Target, a VOC domain-containing protein from the Terrabacteria group: MSVMTVPAINSVAWFEFGTNQPEKVKEFYGELFDWKYVLNTNTPGVTYHSVMTPGAQQPAGGVWDSEGGFPDYAVFYVVVQDVAATVARAERLGAEVLMAPVSDSAGFTFARLRDTAGNHFGVFSAPAR

Starting antibody Fv, with VH and VL each numbered sequentially: VH: EVQLVQSGAEVKKPGESLKISCKGSGYTFTDFALGWVRQMPGKGLEWMGLIFPRKLRTEYSPSFQGQVTISADKSITTAYLQWSSLKASDTAMYYCARAQPSDDDDGPSWGQGTLVTVSS VL: DIVMTQTPLSSPVTLGQPASISCRSSQSPKSMGSMTMPSWLQQRPGQPPRLLIYEVSSRASGVPDRFSGSGAGTDFTLKISRVEAEDVGVYYCMQTTHRSSTFGGGTKVEIK

Predicted complex (target, then binder):
Amino acid sequence: MSVMTVPAINSVAWFEFGTNQPEKVKEFYGELFDWKYVLNTNTPGVTYHSVMTPGAQQPAGGVWDSEGGFPDYAVFYVVVQDVAATVARAERLGAEVLMAPVSDSAGFTFARLRDTAGNHFGVFSAPAR
Amino acid sequence: EVQLVQSGAEVKKPGESLKISCKGSGYTFTDFALGWVRQMPGKGLEWMGLIFPRKLRTEYSPSFQGQVTISADKSITTAYLQWSSLKASDTAMYYCARAQPSDDDDGPSWGQGTLVTVSS
Amino acid sequence: DIVMTQTPLSSPVTLGQPASISCRSSQSPKSMGSMTMPSWLQQRPGQPPRLLIYEVSSRASGVPDRFSGSGAGTDFTLKISRVEAEDVGVYYCMQTTHRSSTFGGGTKVEIK
Repeated sequence: MSVMTVPAINSVAWFEFGTNQPEKVKEFYGELFDWKYVLNTNTPGVTYHSVMTPGAQQPAGGVWDSEGGFPDYAVFYVVVQDVAATVARAERLGAEVLMAPVSDSAGFTFARLRDTAGNHFGVFSAPAR
Repeated sequence: EVQLVQSGAEVKKPGESLKISCKGSGYTFTDFALGWVRQMPGKGLEWMGLIFPRKLRTEYSPSFQGQVTISADKSITTAYLQWSSLKASDTAMYYCARAQPSDDDDGPSWGQGTLVTVSS
Repeated sequence: DIVMTQTPLSSPVTLGQPASISCRSSQSPKSMGSMTMPSWLQQRPGQPPRLLIYEVSSRASGVPDRFSGSGAGTDFTLKISRVEAEDVGVYYCMQTTHRSSTFGGGTKVEIK
């Protein structure tokens, strides 16, 4: 049984590309930074690669093949204890909610926001227990 | 420069088959999903489904699953919407649309529409 | 399935006055890799729809700045600050997932 590092609450814990050219994205960052990619099979019907950065023992982010169904993006995610509470506080600070909190079948909850300067970012929480 | 040009209006009888087309130009066809939208006379817009041309993967709205076939021919940058047996209730305007907004000059495009009339 | 509920159904407006159209989504998409953000479409009489606003508040190319979009959670608004004759038509909100799109029922804007 390996010891897994748990990200600190309120730290950047994930990044994600959404792109209609995932092979170009993976090649570019692989050549520039020596990133490696592992196909993620957790979500049927979605082509998603986890990103292994040099020296990391767990994935740092992902590359989603949108197949041209969505605009391209590159965002960071901050891990938080309570996504709904964080979204409410972000709105009071002047943020725009782009995607309201939603939970997946594994119990992760995530949301997308635009900060007061117009930058797109995400927050998520790990499953309880 | 981005254009979606649809095939012309059709007048058909119930039970006949039909295949209408949407030809894309001015962009890399395989880089963008293309969707079909129905608008019945005097009604709003209804999403029918998508095709992702690179791998020819399709996704259908539940209301249209099994009712139509969406396909594409990458070599001529053309998507299709097809019925095996038309019903009078298929009378509508059908639009194709590129689903993804892009840069300021190449934003999402809609075809001009294909009017399909099904009557005896 | 997402249901988009749009109000009002009809918005007769005096030329030069503002208009406001609301849209509510029944729920958000369930996948981290398939985020959707609401868009707004305009359909002028006899024409195909065209994109006005994407990603909640971003104007599409060539759209005048009298059009603005905003949102909070599942509630979204399109505003026209000063309605002009060319703004007559039907406006739709739209939300897209990796598998489908859903449209609101439409709001007819007309000059009274």

All structures here are predictions, and each outcome is calculated from the modelled interface rather than measured.

## Mutant 1: VL position 35

M to P at position 35 of VL leaves predicted affinity about the same, so the starting design remains the incumbent. The methionine rests against target M99, whereas the proline lies against target W64 and F70. Elsewhere, VH Q100 gains packing and a hydrogen bond to the backbone of target G69, and VL S58 gains a hydrogen bond to target R114. The new contacts may simply offset the one given up.

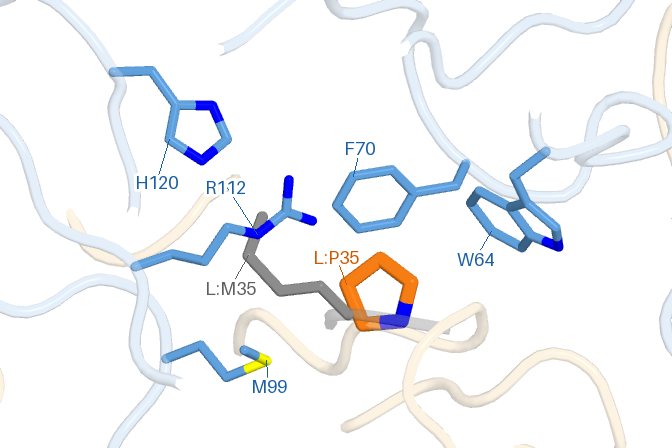
M to P at VL position 35, with the old side chain in gray, the new one in orange, and target W64, F70, M99, R112 and H120 in blue. Each close-up shows one of several predicted models, with close polar atoms joined by dashes; the text counts only contacts that most of the models share.

## Mutant 2: VL position 30

K to T at position 30 of VL is computed to be neutral and is not kept. The lysine only grazes target V102, S103 and D104, and the shorter threonine still grazes the first two. VL M37 picks up a contact with target M99. The lysine makes no salt bridge with target D104, which may be why its charge is dispensable.

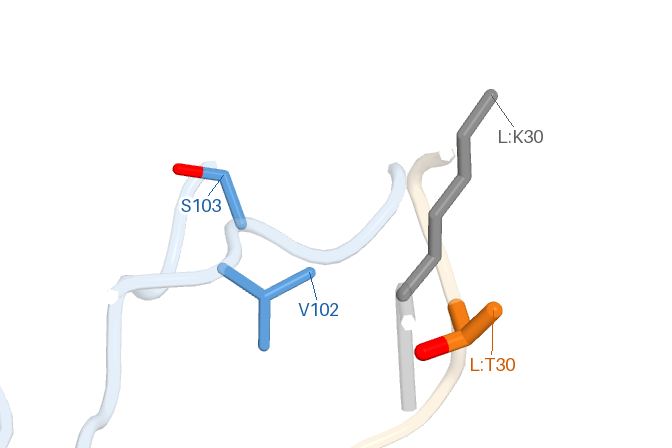
K to T at VL position 30, beside target V102 and S103.

## Mutant 3: VL position 28

With S to N at position 28 of VL, the calculation shows no preference, and the incumbent stands. The serine brushes target A100 and V102, while the asparagine has no stable contact with the target. An exchange of small polar residues at the rim probably has little to act on.

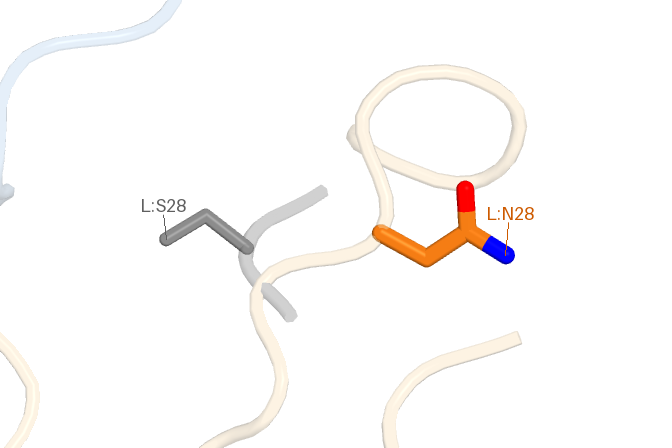
S to N at VL position 28, with the old binder overlaid on the new pose and no target residue near enough to draw.

## Mutant 4: VH position 100

Q to L at position 100 of VH brings neither a predicted gain nor a loss, so glutamine stays. In CDR-H3, it sits against target F70 and P71. Leucine keeps both contacts and adds target G69, but VL T36 loses its contact with target F70. A nonpolar side chain is a reasonable match for phenylalanine and proline rings, yet here it seems only to redistribute the packing.

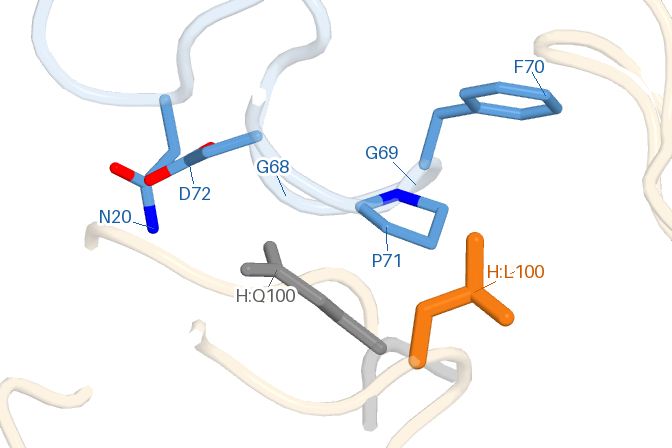
Q to L at VH position 100, with target N20 and the loop from G68 to D72.

## Mutant 5: VL position 33

G to F at position 33 of VL gives a predicted gain, and this mutant becomes the incumbent. The glycine in CDR-L1 makes only glancing contact with target E16 and W64. The phenylalanine ring settles against target V46, Y48 and W64, all on strands. VL H98 also gains contact with target W64, as does VH Q100 with target G69.

The likely explanation is that an aromatic ring covers a hydrophobic, largely aromatic patch that glycine, having no side chain, cannot fill. Replacing glycine may also restrain the loop.

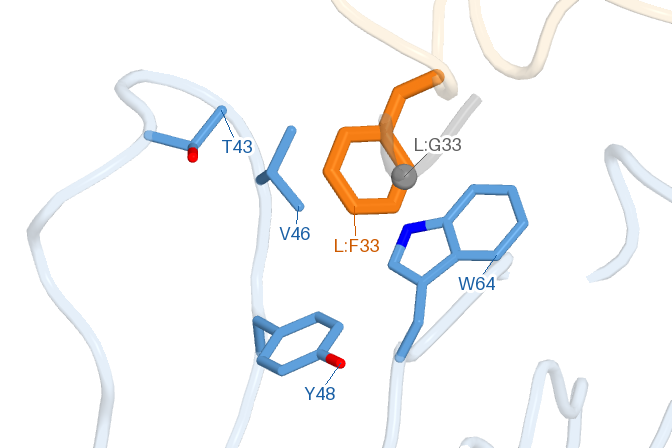
G to F at VL position 33, with the old binder overlaid on the new pose, near target T43, V46, Y48 and W64.

## Mutant 6: VH position 100

Predicted affinity holds steady with Q to G at position 100 of VH, and the mutation is not carried forward. The glutamine's packing against target G69, F70 and P71 shrinks to a faint touch on P71, while VL S58 gains a hydrogen bond to target R114. Since both leucine and glycine are tolerated, this side chain appears to contribute little despite lying in the interface.

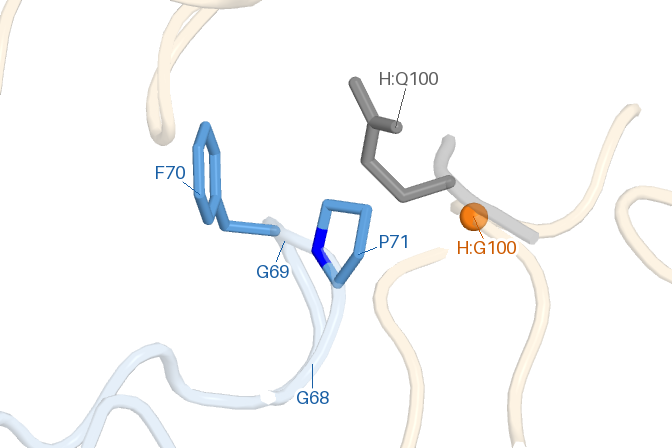
Q to G at VH position 100, alongside target G68, G69, F70 and P71.

## Mutant 7: VH position 54

R to K at position 54 of VH is computed to be level with the incumbent, which is retained. The arginine in CDR-H2 donates a hydrogen bond to the backbone of target N20 and forms a salt bridge with target D65. Lysine preserves the hydrogen bond but not the bridge. This suggests that the bridge can be spared when a long, positive side chain still reaches the target.

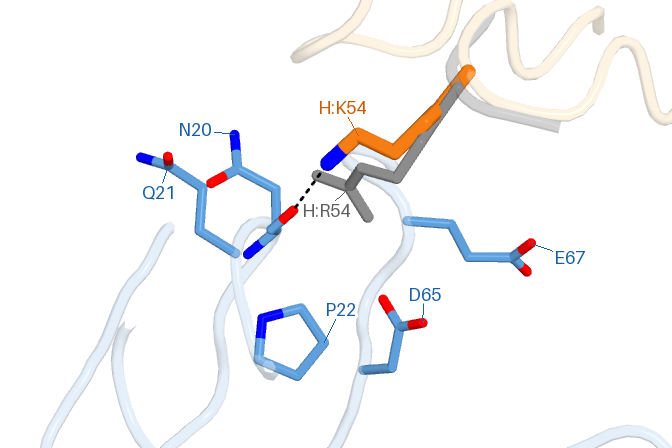
R to K at VH position 54, among target N20, Q21, P22, D65 and E67.

## Mutant 8: VH position 32

F to Y at position 32 of VH makes no appreciable difference to predicted affinity and is set aside. The phenylalanine skims target N20, E67 and G68, and the tyrosine skims only N20 and G68. The added hydroxyl finds no hydrogen-bond partner on the target, consistent with the two rings being interchangeable here.

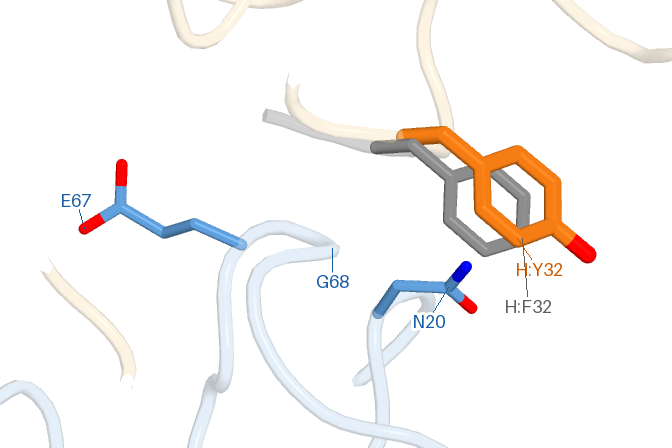
F to Y at VH position 32, next to target N20, E67 and G68.

## Mutant 9: VH position 101

P to G at position 101 of VH is favored by the calculation and joins VL F33 in the incumbent. Proline and glycine alike make only marginal contact with target P71, so the differences lie with other residues. VH A99 now packs against target G69, while VH Q100 loses its packing with target G69 and F70, and VH D31 its packing with target N20.

These contacts do not explain the gain. One possibility is that removing proline's backbone constraint lets CDR-H3 adopt a less strained shape.

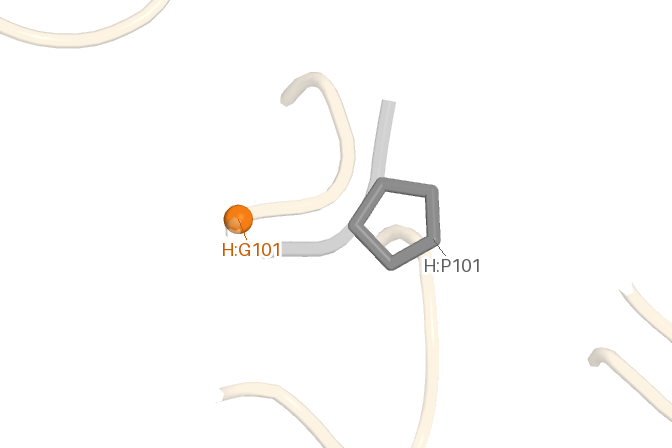
P to G at VH position 101, with the old binder overlaid on the new pose and no target residue within drawing range.

## Mutant 10: VH position 33

A to F at position 33 of VH produces a predicted loss, so alanine is kept. Both residues form a backbone-to-backbone hydrogen bond with target G68, and the ring adds packing against target G68 and G69. Contacts in CDR-H2 also change: VH F52 meets target G68, VH K55 forms salt bridges with target D65 and E67, and VH R54 loses its bridge to D65.

The lost bridge is a poor explanation alone, since lysine at VH position 54 gives it up without penalty. The bulky ring may instead crowd a place where the two backbones approach closely, at a cost the added contacts do not repay.

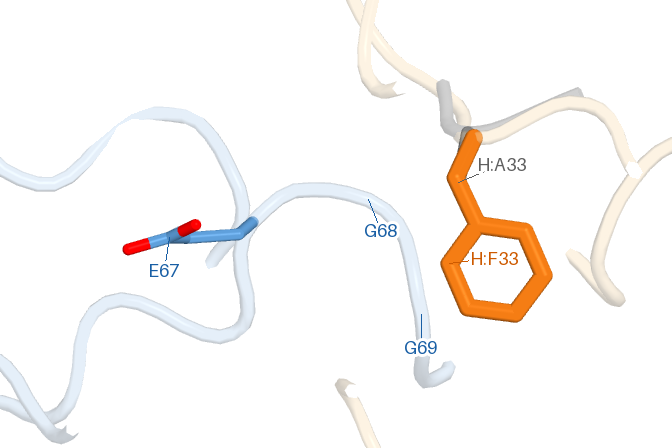
A to F at VH position 33, against target E67, G68 and G69.

## Mutant 11: VH position 54

R to H at position 54 of VH is computed to be unfavorable, and the incumbent is unchanged. Histidine holds no lasting contact with the target, forfeiting both the hydrogen bond to the backbone of target N20 and the salt bridge with target D65. It is shorter than arginine or lysine and mostly uncharged at neutral pH. Given that lysine is tolerated, the position seems to need reach and a positively charged hydrogen-bond donor.

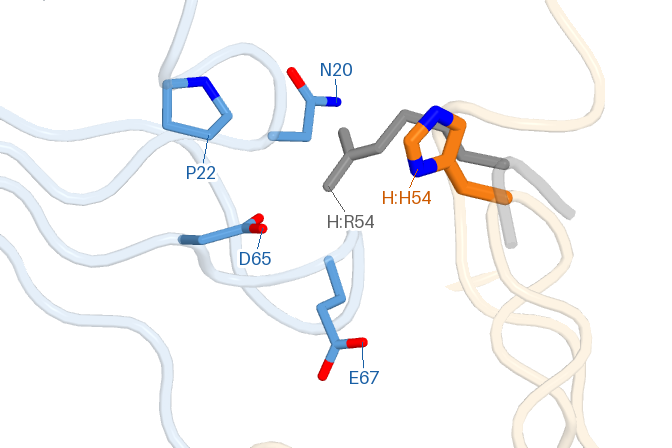
R to H at VH position 54, with target N20, P22, D65 and E67.

## Mutant 12: VL position 35

M to P at position 35 of VL, now in the presence of VL F33 and VH G101, is again neutral in the calculation and is not adopted. Here the methionine lies against target F70 and M99, and the proline against target F70, L98 and R112. VL M32 gains packing with target V102 and D104, and the backbone of VL F33 gains a hydrogen bond to target R112. VL S57 loses its hydrogen bond to target R114. CDR-L1 appears to have several comparable ways of lying on this surface.

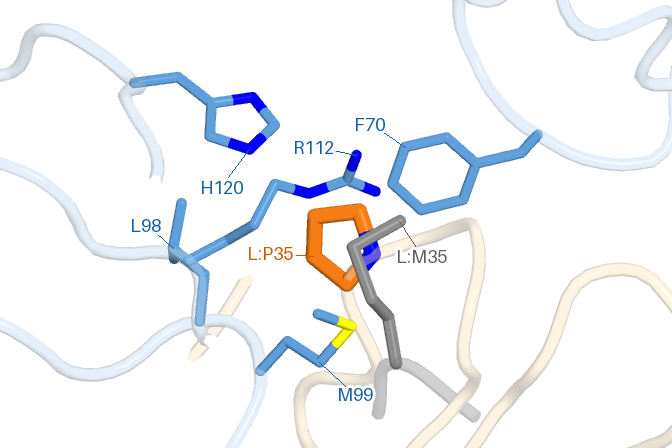
M to P at VL position 35, with the old binder overlaid on the new pose, near target F70, L98, M99, R112 and H120.

## Mutant 13: VL position 31

S to D at position 31 of VL leaves predicted affinity essentially unchanged, and serine stays. The serine just reaches target V102, and the aspartate is in similarly light contact with target T43, V102 and D104. Approaching another aspartate could be repulsive, but the contact is probably too loose to matter.

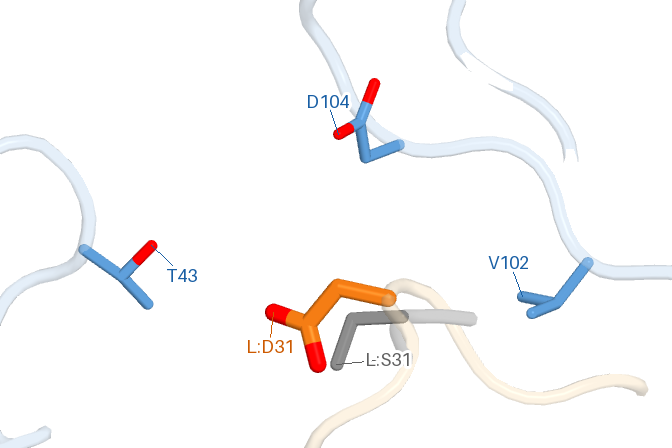
S to D at VL position 31, beside target T43, V102 and D104.

## Mutant 14: VL position 31

The calculation is indifferent to S to F at position 31 of VL, so the incumbent remains. The ring trades serine's faint contact with target V102 for packing against target V46. VL F33 already covers that valine, which may leave little for a second ring to bury. Small, acidic and aromatic side chains all fare alike here.

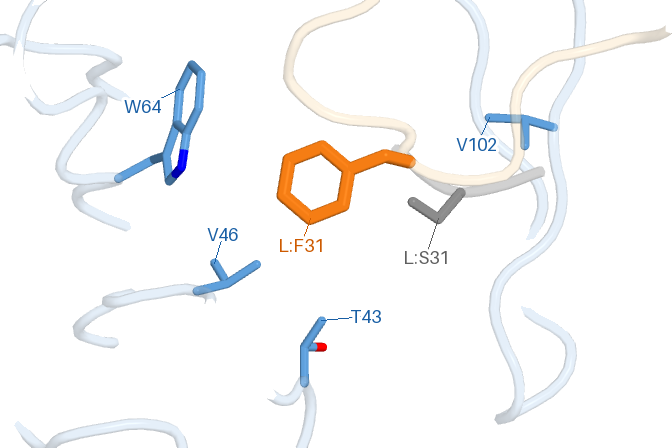
S to F at VL position 31, among target T43, V46, W64 and V102.

## Mutant 15: VH position 31

With D to L at position 31 of VH, predicted affinity increases, and the mutation enters the incumbent. The hydrogen bond to target N20 survives, as it comes from the binder's backbone, and the leucine adds packing against target Q21. Polar side chains such as glutamine have methylene groups that a leucine can rest on. The gain may come from that packing, from removing a charge that has no salt-bridge partner on the target, or from both.

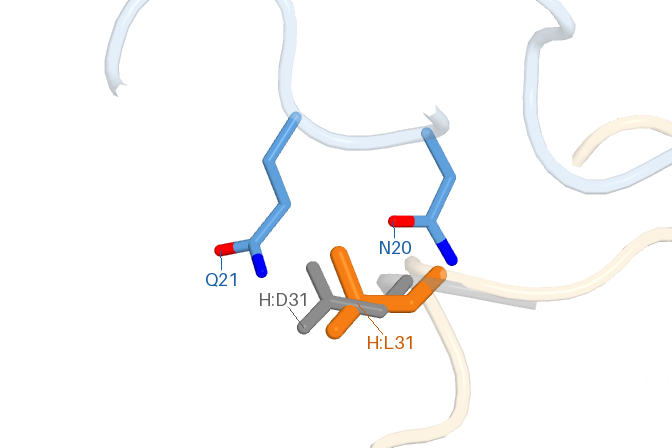
D to L at VH position 31, next to target N20 and Q21.

## Mutant 16: VL position 38

P to R at position 38 of VL is computed to be favorable and is carried forward. The proline grazes target L98, and the arginine only grazes target E96 and V97, without forming a salt bridge. New packing appears between VH L31 and target N20, VL M32 and target V102, and VL M35 and target L98. Hydrogen bonds are lost between the VL E55 backbone and target R114, and between VL S57 and target E96.

The arginine's own contacts hardly account for the result. Releasing the proline may let CDR-L1 settle differently, and a positive charge near target E96 may help at longer range.

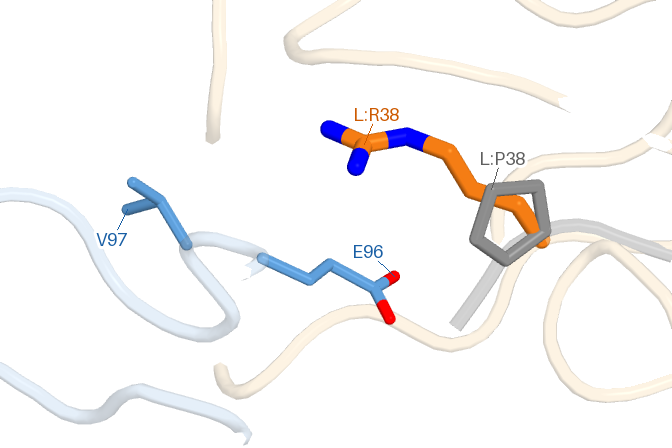
P to R at VL position 38, with the old binder overlaid on the new pose, near target E96 and V97.

## What the predictions favor

The best design overall: VH: EVQLVQSGAEVKKPGESLKISCKGSGYTFTLFALGWVRQMPGKGLEWMGLIFPRKLRTEYSPSFQGQVTISADKSITTAYLQWSSLKASDTAMYYCARAQGSDDDDGPSWGQGTLVTVSS VL: DIVMTQTPLSSPVTLGQPASISCRSSQSPKSMFSMTMRSWLQQRPGQPPRLLIYEVSSRASGVPDRFSGSGAGTDFTLKISRVEAEDVGVYYCMQTTHRSSTFGGGTKVEIK

It combines G to F at position 33 and P to R at position 38 of VL with D to L at position 31 and P to G at position 101 of VH. Together they give a large predicted gain over the start, and the interface is modelled with confidence.

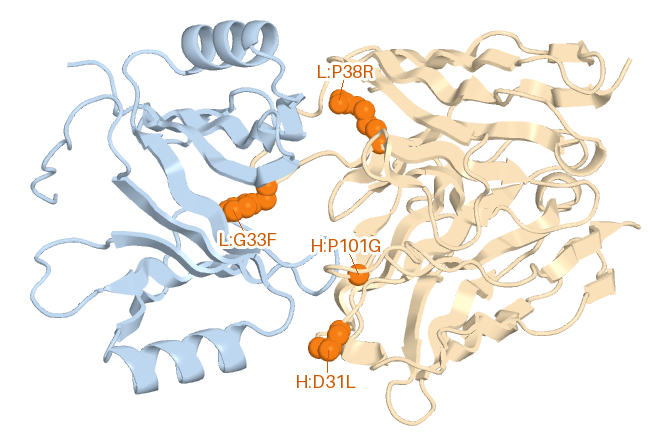
The whole final complex, with the target in pale blue, the binder in pale orange and the side chains that differ from the start as orange spheres.

In VL, the predictions favor large hydrophobic side chains in CDR-L1, most clearly an aromatic ring at position 33 over target V46, Y48 and W64. In the final model, VL M32 covers target V102 and F110, VL M35 lies among target W64, F70, Y73, L98, M99 and R112, and VL M37 meets target F70 and P71. VL T36 hydrogen-bonds to the backbone of target L98.

In VH, they favor leucine at position 31 against target N20 and Q21, a small residue at position 33 beside the backbone of target G68, and a long, positive side chain at position 54. In the final model, VH R54 and K55 pair with target D65, and VH R57 with target E67, though R54 no longer shows its hydrogen bond to target N20.

Glycine at VH position 101 and arginine at VL position 38 are each preferred to proline, despite scant direct contact. The substitutions tried at VL positions 28, 30, 31 and 35 and VH positions 32 and 100 make little predicted difference. The changes to avoid, according to the calculation, are a bulky ring at VH position 33 and histidine at VH position 54.